Interviewer: The target is the ferric uptake regulation protein.

Target sequence: MNETIEQRCEARGLRMTEQRRVIAQVLEASNDHPDVEELYTRSTRRDPNISIATVYRTVKLFEESGIIDRLEFGDGRARYEDAERDHHDHLIDLNSGEVIEFCDPDIEALQEKIAEKLGYRLKGHKLELYGVPIKKS

Starting binder: GRKERARELLRELRAFKEELKKVPEGEKEEALNKFMRAHERRVFYLLLYGGFPEEDMEEYLDIVEMVNDGEVSPDEFLDMLDELLKKLAQ

Backbone model:
């Protein structure tokens, strides 16, 4: 049983106001990569008194605390996801902006081998690929 | 562009500052809240997407926190916001 975002916030000692709990629950329920504007829209459906400033500062707090990860896909919009989601890398479609998730065991193994060869135990990585669809006629 | 959007917001802010001076002191907080509900996201999105340094966003958020905590009056908050928007418009 995986801990929820809210539970991890509490375990980390974060001060959890009611509005921060709502934002954590929205993030938990989001299976996509929402930006601040999308998180604001979803959060205000539950608590209309939540301001966009509160959403912004809450996601920064969660990111700095390791609760969520910030993703940047080159469109100038920071997006967010649960840091404890199963590991995956991202391929960004430069035409549509679509994000394709993948995890390739050969890439993972190679990254670990490189780090080990340099004298390090790998503790994480970020891999973002940018491409265009291969044309099919 | 971003500077034009900042100038538009500044003009709207300055018009509201003059209207707020006519509002009884006990009603200024409600009047400010109405104004900010209509304009807060426009200021926020200008700062977030306009290519300004993150420090400008942090300054804005600090000013908003100060008025929400009662550390500054509505009139003082608008003067501080005026200075920020003027900087963004340059």
């Amino acid at each position: 049983m995986n801990e929820t975002i809210e539970q991890r916030c509490e375990a980390r000692g974060l001060r959890m106001t009611e509005q921060r709990r709502v934002i954590a629950q929205v993030l938990e329920a989001s299976n996509d990569h929402p930006d601040v504007e999308e998180l604001y829209t979803r959060s205000t459906r539950r608590d209309p008194n939540i301001s966009i400033a509160t959403v912004y500062r809450t996601v920064k707090l969660f990111e700095e605390s390791g609760i969520i990860d910030r993703l940047e896909f080159g469109d100038g919009r920071a997006r967010y996801e649960d840091a404890e989601r199963d590991h995956h890398d991202h391929l960004i479609d430069l035409n549509s902006g679509e994000v394709i998730e993948f995890c390739d065991p050969d890439i993972e193994a190679l990254q670990e081998k490189i780090a080990e060869k340099l004298g390090y135990r790998l503790k994480g990585h970020k891999l973002e690929l940018y491409g265009v669809p291969i044309k099919k006629s | 562009g971003r500077k034009e959007r900042a100038r538009e917001l500044l003009r709207e802010l300055r018009a509201f500052k003059e209207e707020l001076k006519k509002v009884p002191e006990g009603e200024k907080e409600e009047a400010l809240n109405k104004f900010m509900r209509a304009h807060e996201r426009r200021v926020f999105y200008l700062l977030l997407y306009g290519g300004f340094p993150e420090e400008d966003m942090e300054e804005y958020l600090d000013i908003v926190e100060m008025v929400n905590d009662g550390e500054v009056s509505p009139d003082e908050f608008l003067d501080m916001l005026d200075e920020l928007l003027k900087k963004l418009a340059q």

All structures and binding changes here are computed predictions, not laboratory measurements.

What does the binder mutant Phe44Ile + Tyr45Arg do?

Designer: Predicted binding is essentially unchanged. Ile44 keeps the target's Ile52 and picks up Ala53, but loses Val36 and Tyr56, which the binder's Leu48 now covers. Arg45 and the binder's Arg41 form salt bridges with target Glu37, while bridges to target Lys60 and Arg57 are lost elsewhere. These trades may cancel out. The starting binder remains the parent sequence.

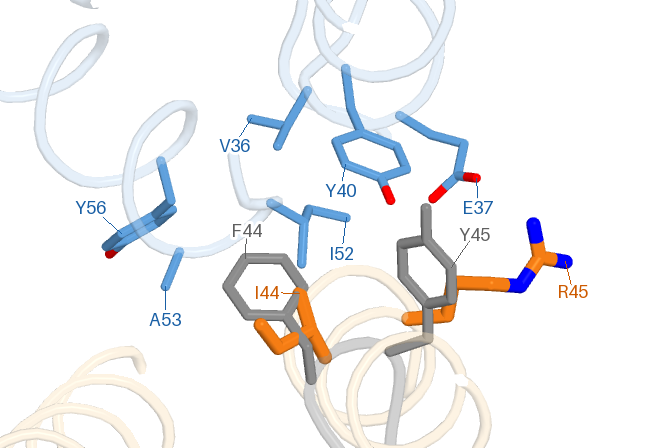
Phe44Ile + Tyr45Arg near target Glu37, Ile52 and Tyr56, with old side chains gray, new ones orange and target residues blue. Dashes in these pictures mark polar contacts in a single prediction; only those that persist from model to model count as bonds in the text.

Interviewer: And Leu13Ala + Glu40Asp?

Designer: A large predicted gain, and this becomes the parent sequence. Position 13 makes no lasting target contact either way. On helix 2, Glu40 merely rested against target Ile52, whereas the shorter Asp40 hydrogen-bonds to its backbone and touches Ser51. The binder's Asn33 and Arg37 also reach target Asn49, and Arg41 pairs with Glu37. Aspartate often caps exposed backbone NH groups at the start of a helix, a plausible explanation here, though neither swap is tested alone.

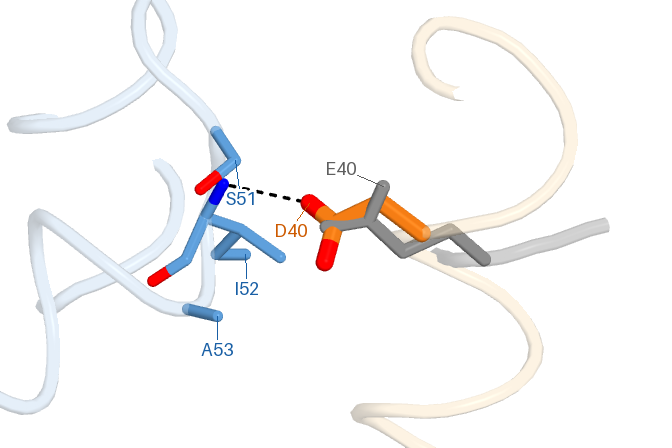
Glu40Asp beside target Ser51, Ile52 and Ala53.

Interviewer: What about Asp40Asn + Phe44Leu?

Designer: It is far less likely to bind, by the model, which finds no reliable placement. Asparagine removes the charge near the target's Ile52 backbone, and leucine replaces a ring spanning target Val36, Ile52 and Tyr56. Either could be responsible.

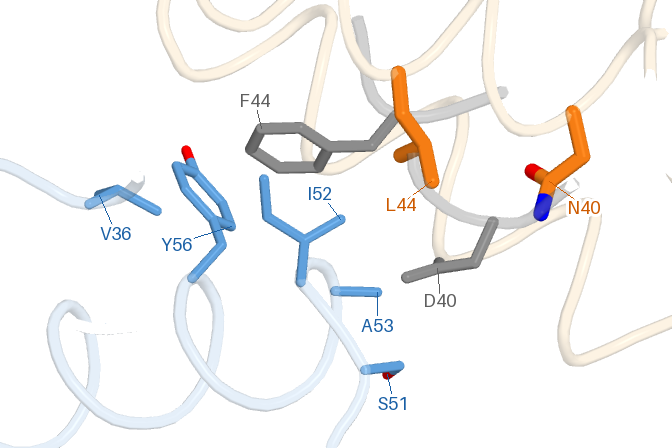
Phe44Leu + Asp40Asn near target Val36, Ser51, Ile52 and Tyr56.

Interviewer: Arg41Phe + Glu54Arg?

Designer: Predicted binding is sharply reduced. Phe41 still lies against target Tyr40 and Ile52 but cannot form a salt bridge with Glu37. On helix 3, Glu54 paired with target Lys60, whereas Arg54 shares that lysine's charge and finds no stable partner.

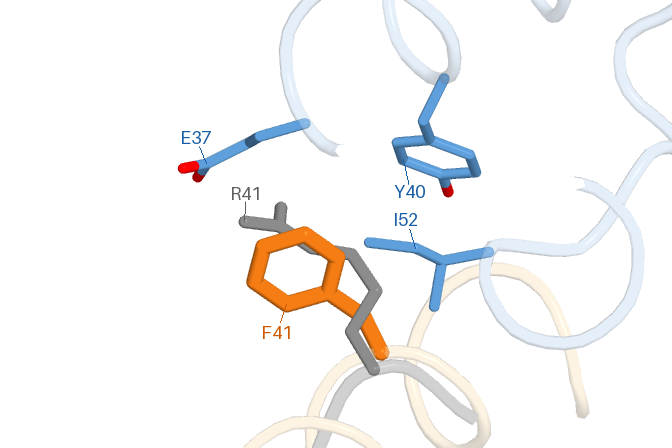
Arg41Phe beside target Glu37, Tyr40 and Ile52.

Interviewer: How does Phe44Tyr + Met57Val fare?

Designer: A large predicted loss, with no dependable docking. Tyrosine may put a hydroxyl into the largely nonpolar patch Phe44 occupied. Met57 only grazed target Tyr56, but branched valine is less suited to a helix.

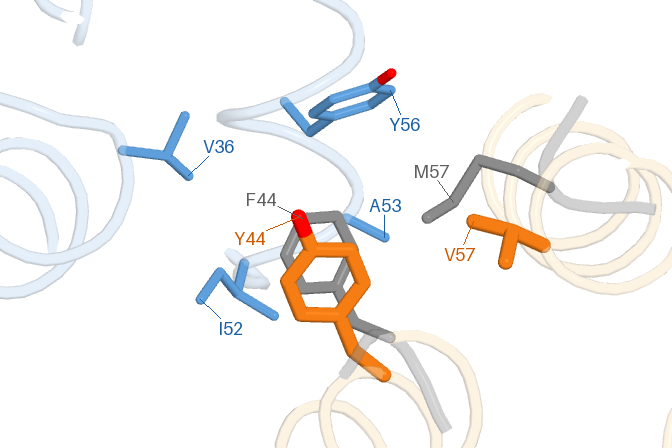
Phe44Tyr + Met57Val near target Val36, Ile52 and Tyr56.

Interviewer: Asp40Leu + Glu65Tyr?

Designer: By the model, it is much less likely to bind, and its position is uncertain. Leucine's side chain cannot hydrogen-bond to the target's backbone, and tyrosine lacks the charge that paired Glu65 with target Arg15, Arg20 and Arg57.

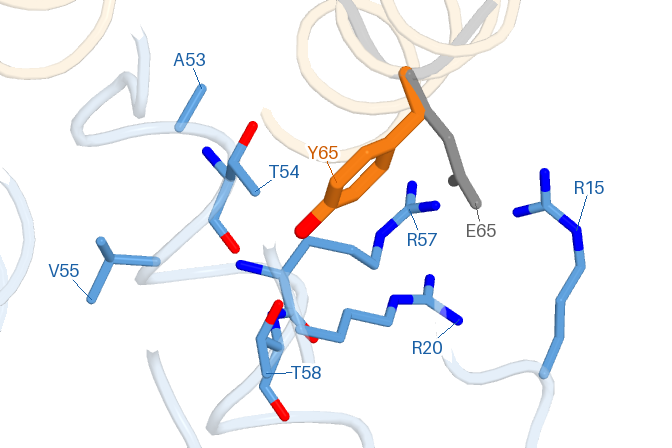
Glu65Tyr, laid onto the earlier design's pose, near target Arg15, Arg20 and Arg57.

Interviewer: And Asp40Gln + Arg41Tyr?

Designer: Predicted binding is greatly reduced, leaving no trustworthy complex to inspect. Glutamine is longer than aspartate and neutral, so it may suit the target's Ile52 backbone poorly. Tyrosine gives up the charge facing target Glu37.

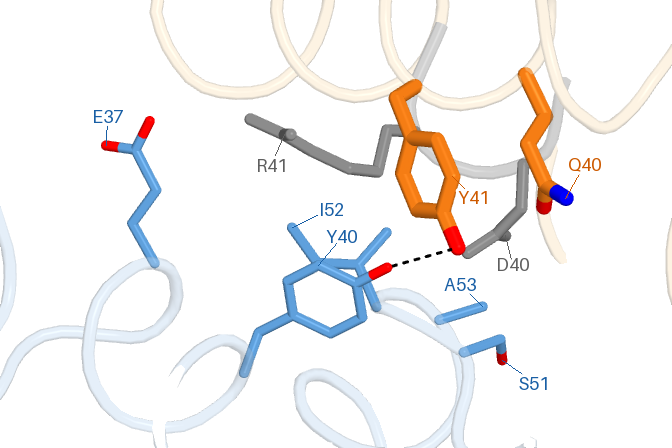
Arg41Tyr + Asp40Gln near target Glu37, Tyr40, Ser51 and Ile52.

Interviewer: What happens with Asn33Asp + Asp69Ser?

Designer: A large predicted loss. Asn33 touched target Asn49 and Asp69 paired with target Arg15, but neither replacement holds a contact. The binder shifts toward target Arg77, and its Arg37 and Asp40 lose their hydrogen bonds. These outer positions may help keep the whole interface aligned.

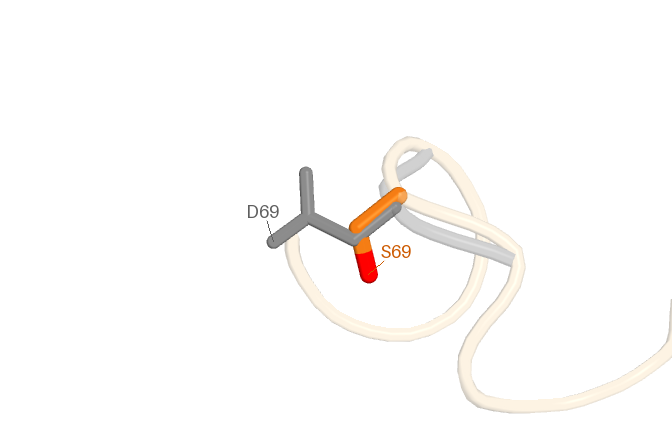
Asp69Ser, with the old binder laid onto the new pose and no target residue close enough to draw.

Interviewer: Asp40Asn + Arg41Gln?

Designer: This mutant is far less likely to bind, by the model, and settles in no convincing orientation. Both side chains stay polar but lose their charge, suggesting that polarity alone is insufficient at one or both positions.

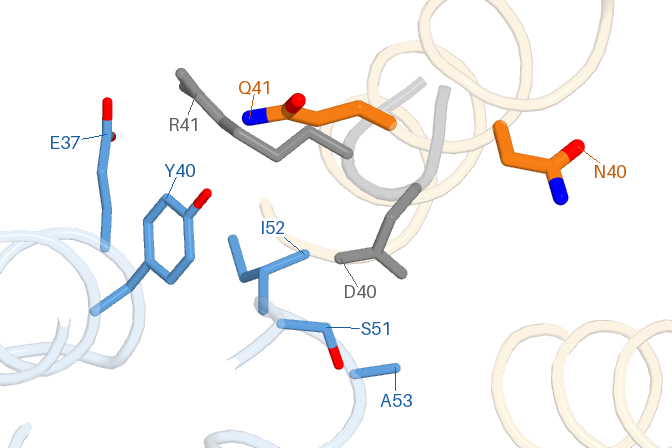
Arg41Gln + Asp40Asn near target Glu37, Ser51 and Ile52.

Interviewer: What about Arg41Pro + Glu65Ala?

Designer: Predicted binding is heavily reduced. Pro41 retains only target Tyr40 and may distort helix 2. Ala65 touches target Arg57 but forms none of the glutamate's salt bridges. The binder's Glu54 and Glu58 also lose bridges, to target Lys60 and Arg57 respectively.

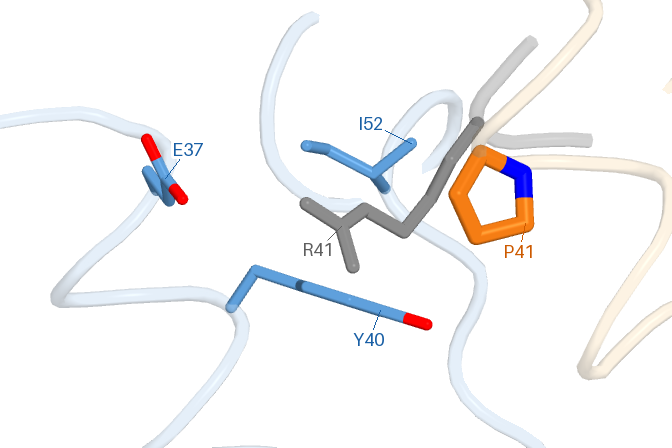
Arg41Pro beside target Glu37, Tyr40 and Ile52.

Interviewer: Arg37His + Asp40Ser?

Designer: A large predicted loss, without a credible bound arrangement. Histidine may be too short to reach target Asn49 as Arg37 did. Serine can cap a helix, but lacks aspartate's charge and reach.

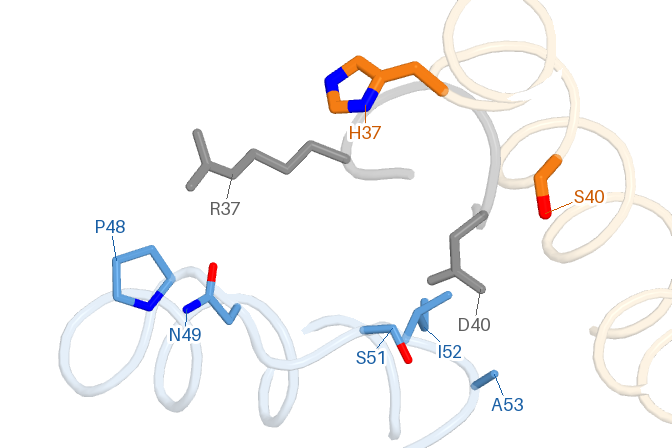
Asp40Ser + Arg37His near target Asn49, Ser51 and Ile52.

Interviewer: How about Glu54Gln + Asp69Glu?

Designer: Predicted binding is about the same, so the parent sequence stays. Gln54 gives up the salt bridge with target Lys60 and just brushes Tyr56, while Glu69 preserves the bridge to target Arg15. Position 54's bridge therefore looks dispensable, and position 69 seems to accept either acid.

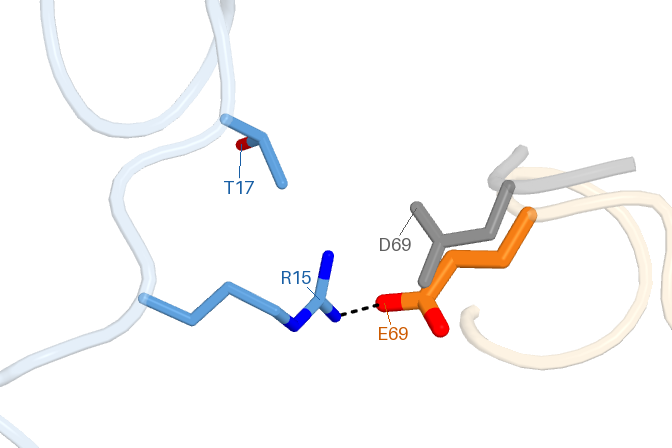
Asp69Glu beside target Arg15 and Thr17.

Interviewer: And Arg37Lys + Glu65Asp?

Designer: A predicted loss, although both charges are conserved. Lys37 drops the hydrogen bond to target Asn49 and only skims Tyr40 and Pro48. The shorter Asp65 keeps target Arg57 but loses Arg15 and Arg20. Shape and reach appear to matter alongside charge.

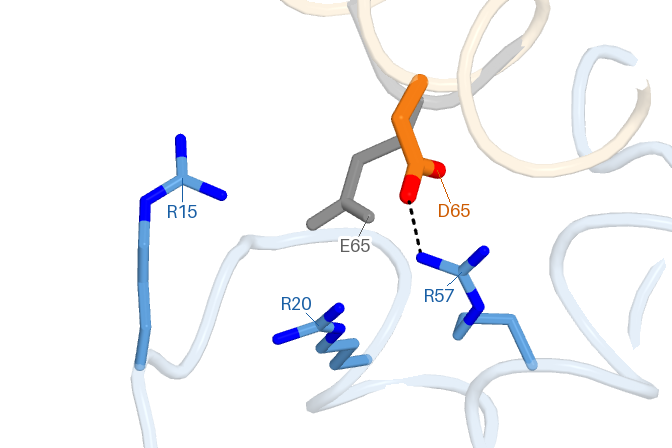
Glu65Asp near target Arg15, Arg20 and Arg57.

Interviewer: Phe44Ile + Tyr45Ile?

Designer: By the model, it is much less likely to bind. Ile44 again loses target Val36 and Tyr56, and Ile45 touches target Glu37 without tyrosine's hydrogen bond. The binder shifts, losing its contacts with target Asn49 and Ser51. Ile44 was tolerated alongside Arg45 in the starting binder, so its effect may depend on its neighbor or on the parent sequence.

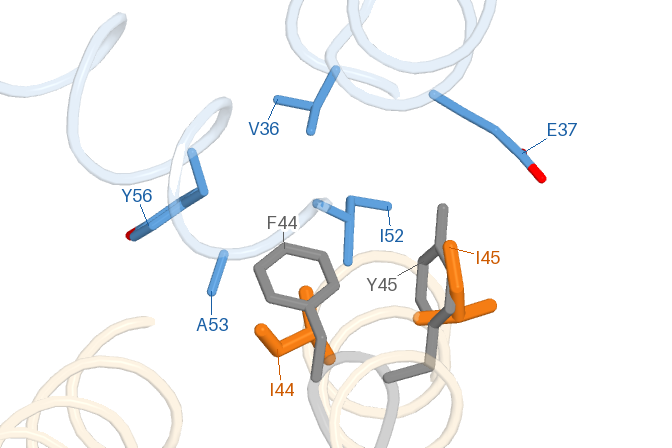
Phe44Ile + Tyr45Ile near target Val36, Glu37, Ile52 and Tyr56.

Interviewer: What does Glu18Lys + Lys87Arg do?

Designer: Predicted binding is improved, and this becomes the parent sequence. The positions lie on helices 1 and 4, and neither holds a target contact before or after, so the contacts do not explain the gain.

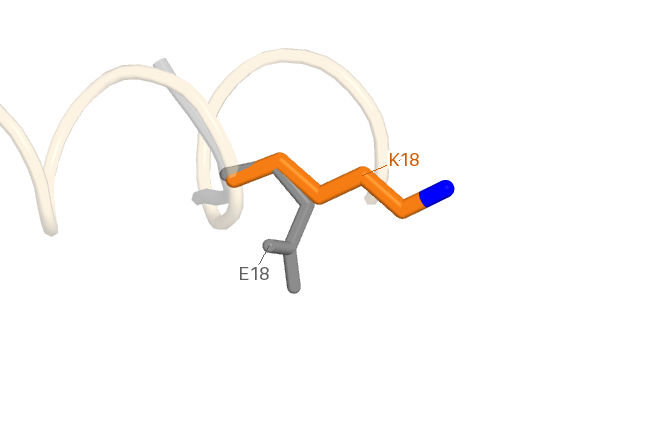
Glu18Lys, with no target residue close enough to draw.

Interviewer: Leu61Lys + Asp69Thr?

Designer: A large predicted loss, and the model cannot place the binder with confidence. Leu61 nestled against target Ala53, Tyr56 and Arg57, where lysine would probably bury a positive charge beside another. Threonine also removes the acid facing target Arg15.

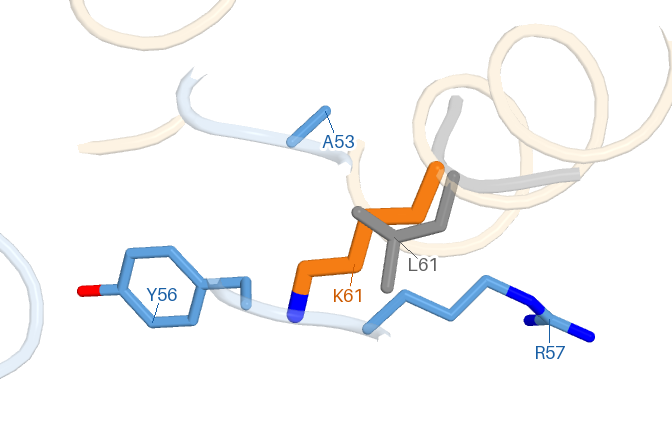
Leu61Lys near target Ala53, Tyr56 and Arg57.

Interviewer: And Arg41Glu + Asn68Asp?

Designer: Predicted binding is strongly reduced. Asp68 keeps asparagine's hydrogen bond to target Thr54. Glu41 retains only target Ile52 and probably repels Glu37, making it the likelier cause. The binder's Phe44, Tyr45 and Met57 also lose contacts with target Val36, Glu37 and Tyr56 respectively.

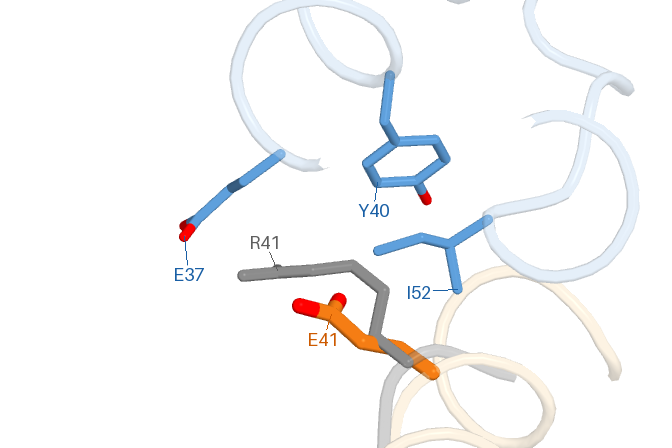
Arg41Glu beside target Glu37, Tyr40 and Ile52.

Interviewer: Which design comes out best?

Designer: The one carrying Leu13Ala + Glu40Asp + Glu18Lys + Lys87Arg. It has a confidently modelled interface and is far more likely to bind than the starting design, by the model.

Final binder: GRKERARELLREARAFKKELKKVPEGEKEEALNKFMRAHDRRVFYLLLYGGFPEEDMEEYLDIVEMVNDGEVSPDEFLDMLDELLKRLAQ

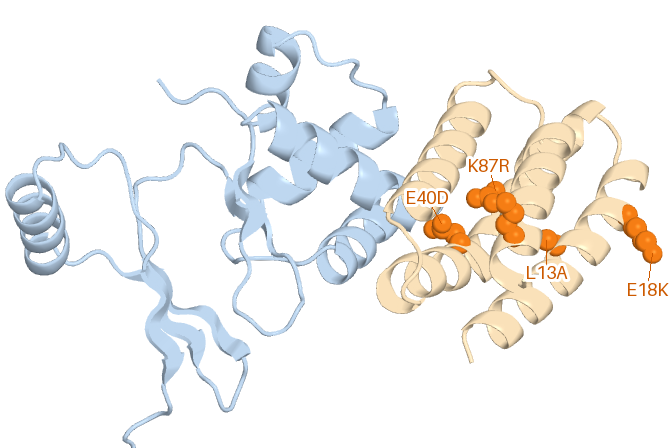
The whole final complex, with the target pale blue, the binder pale orange and side chains that differ from the start as orange spheres.

Interviewer: What does this target want from a binder?

Designer: The predictions favor a nonpolar center bordered by well-placed polar groups, although the paired swaps leave each position's share uncertain. In the center, the binder's Phe44 and Leu61 cover target Val36, Ile52, Ala53 and Tyr56.

On helix 2, they favor a short acid, Asp40, at the target's Ile52 backbone, with Arg41 and Tyr45 facing target Glu37, and Asn33 and Arg37 reaching target Asn49.

On helix 3, they favor acids facing the target's basic residues: Glu58 and Asp62 at Arg57, the long Glu65 among Arg15, Arg20 and Arg57, and either acid at position 69 for Arg15. Position 54 can apparently be neutral.

They argue against replacing the binder's Asp40 or Arg41, shortening Glu65, removing the charge at 65 or 69, and putting a hydroxyl or charge into the nonpolar center.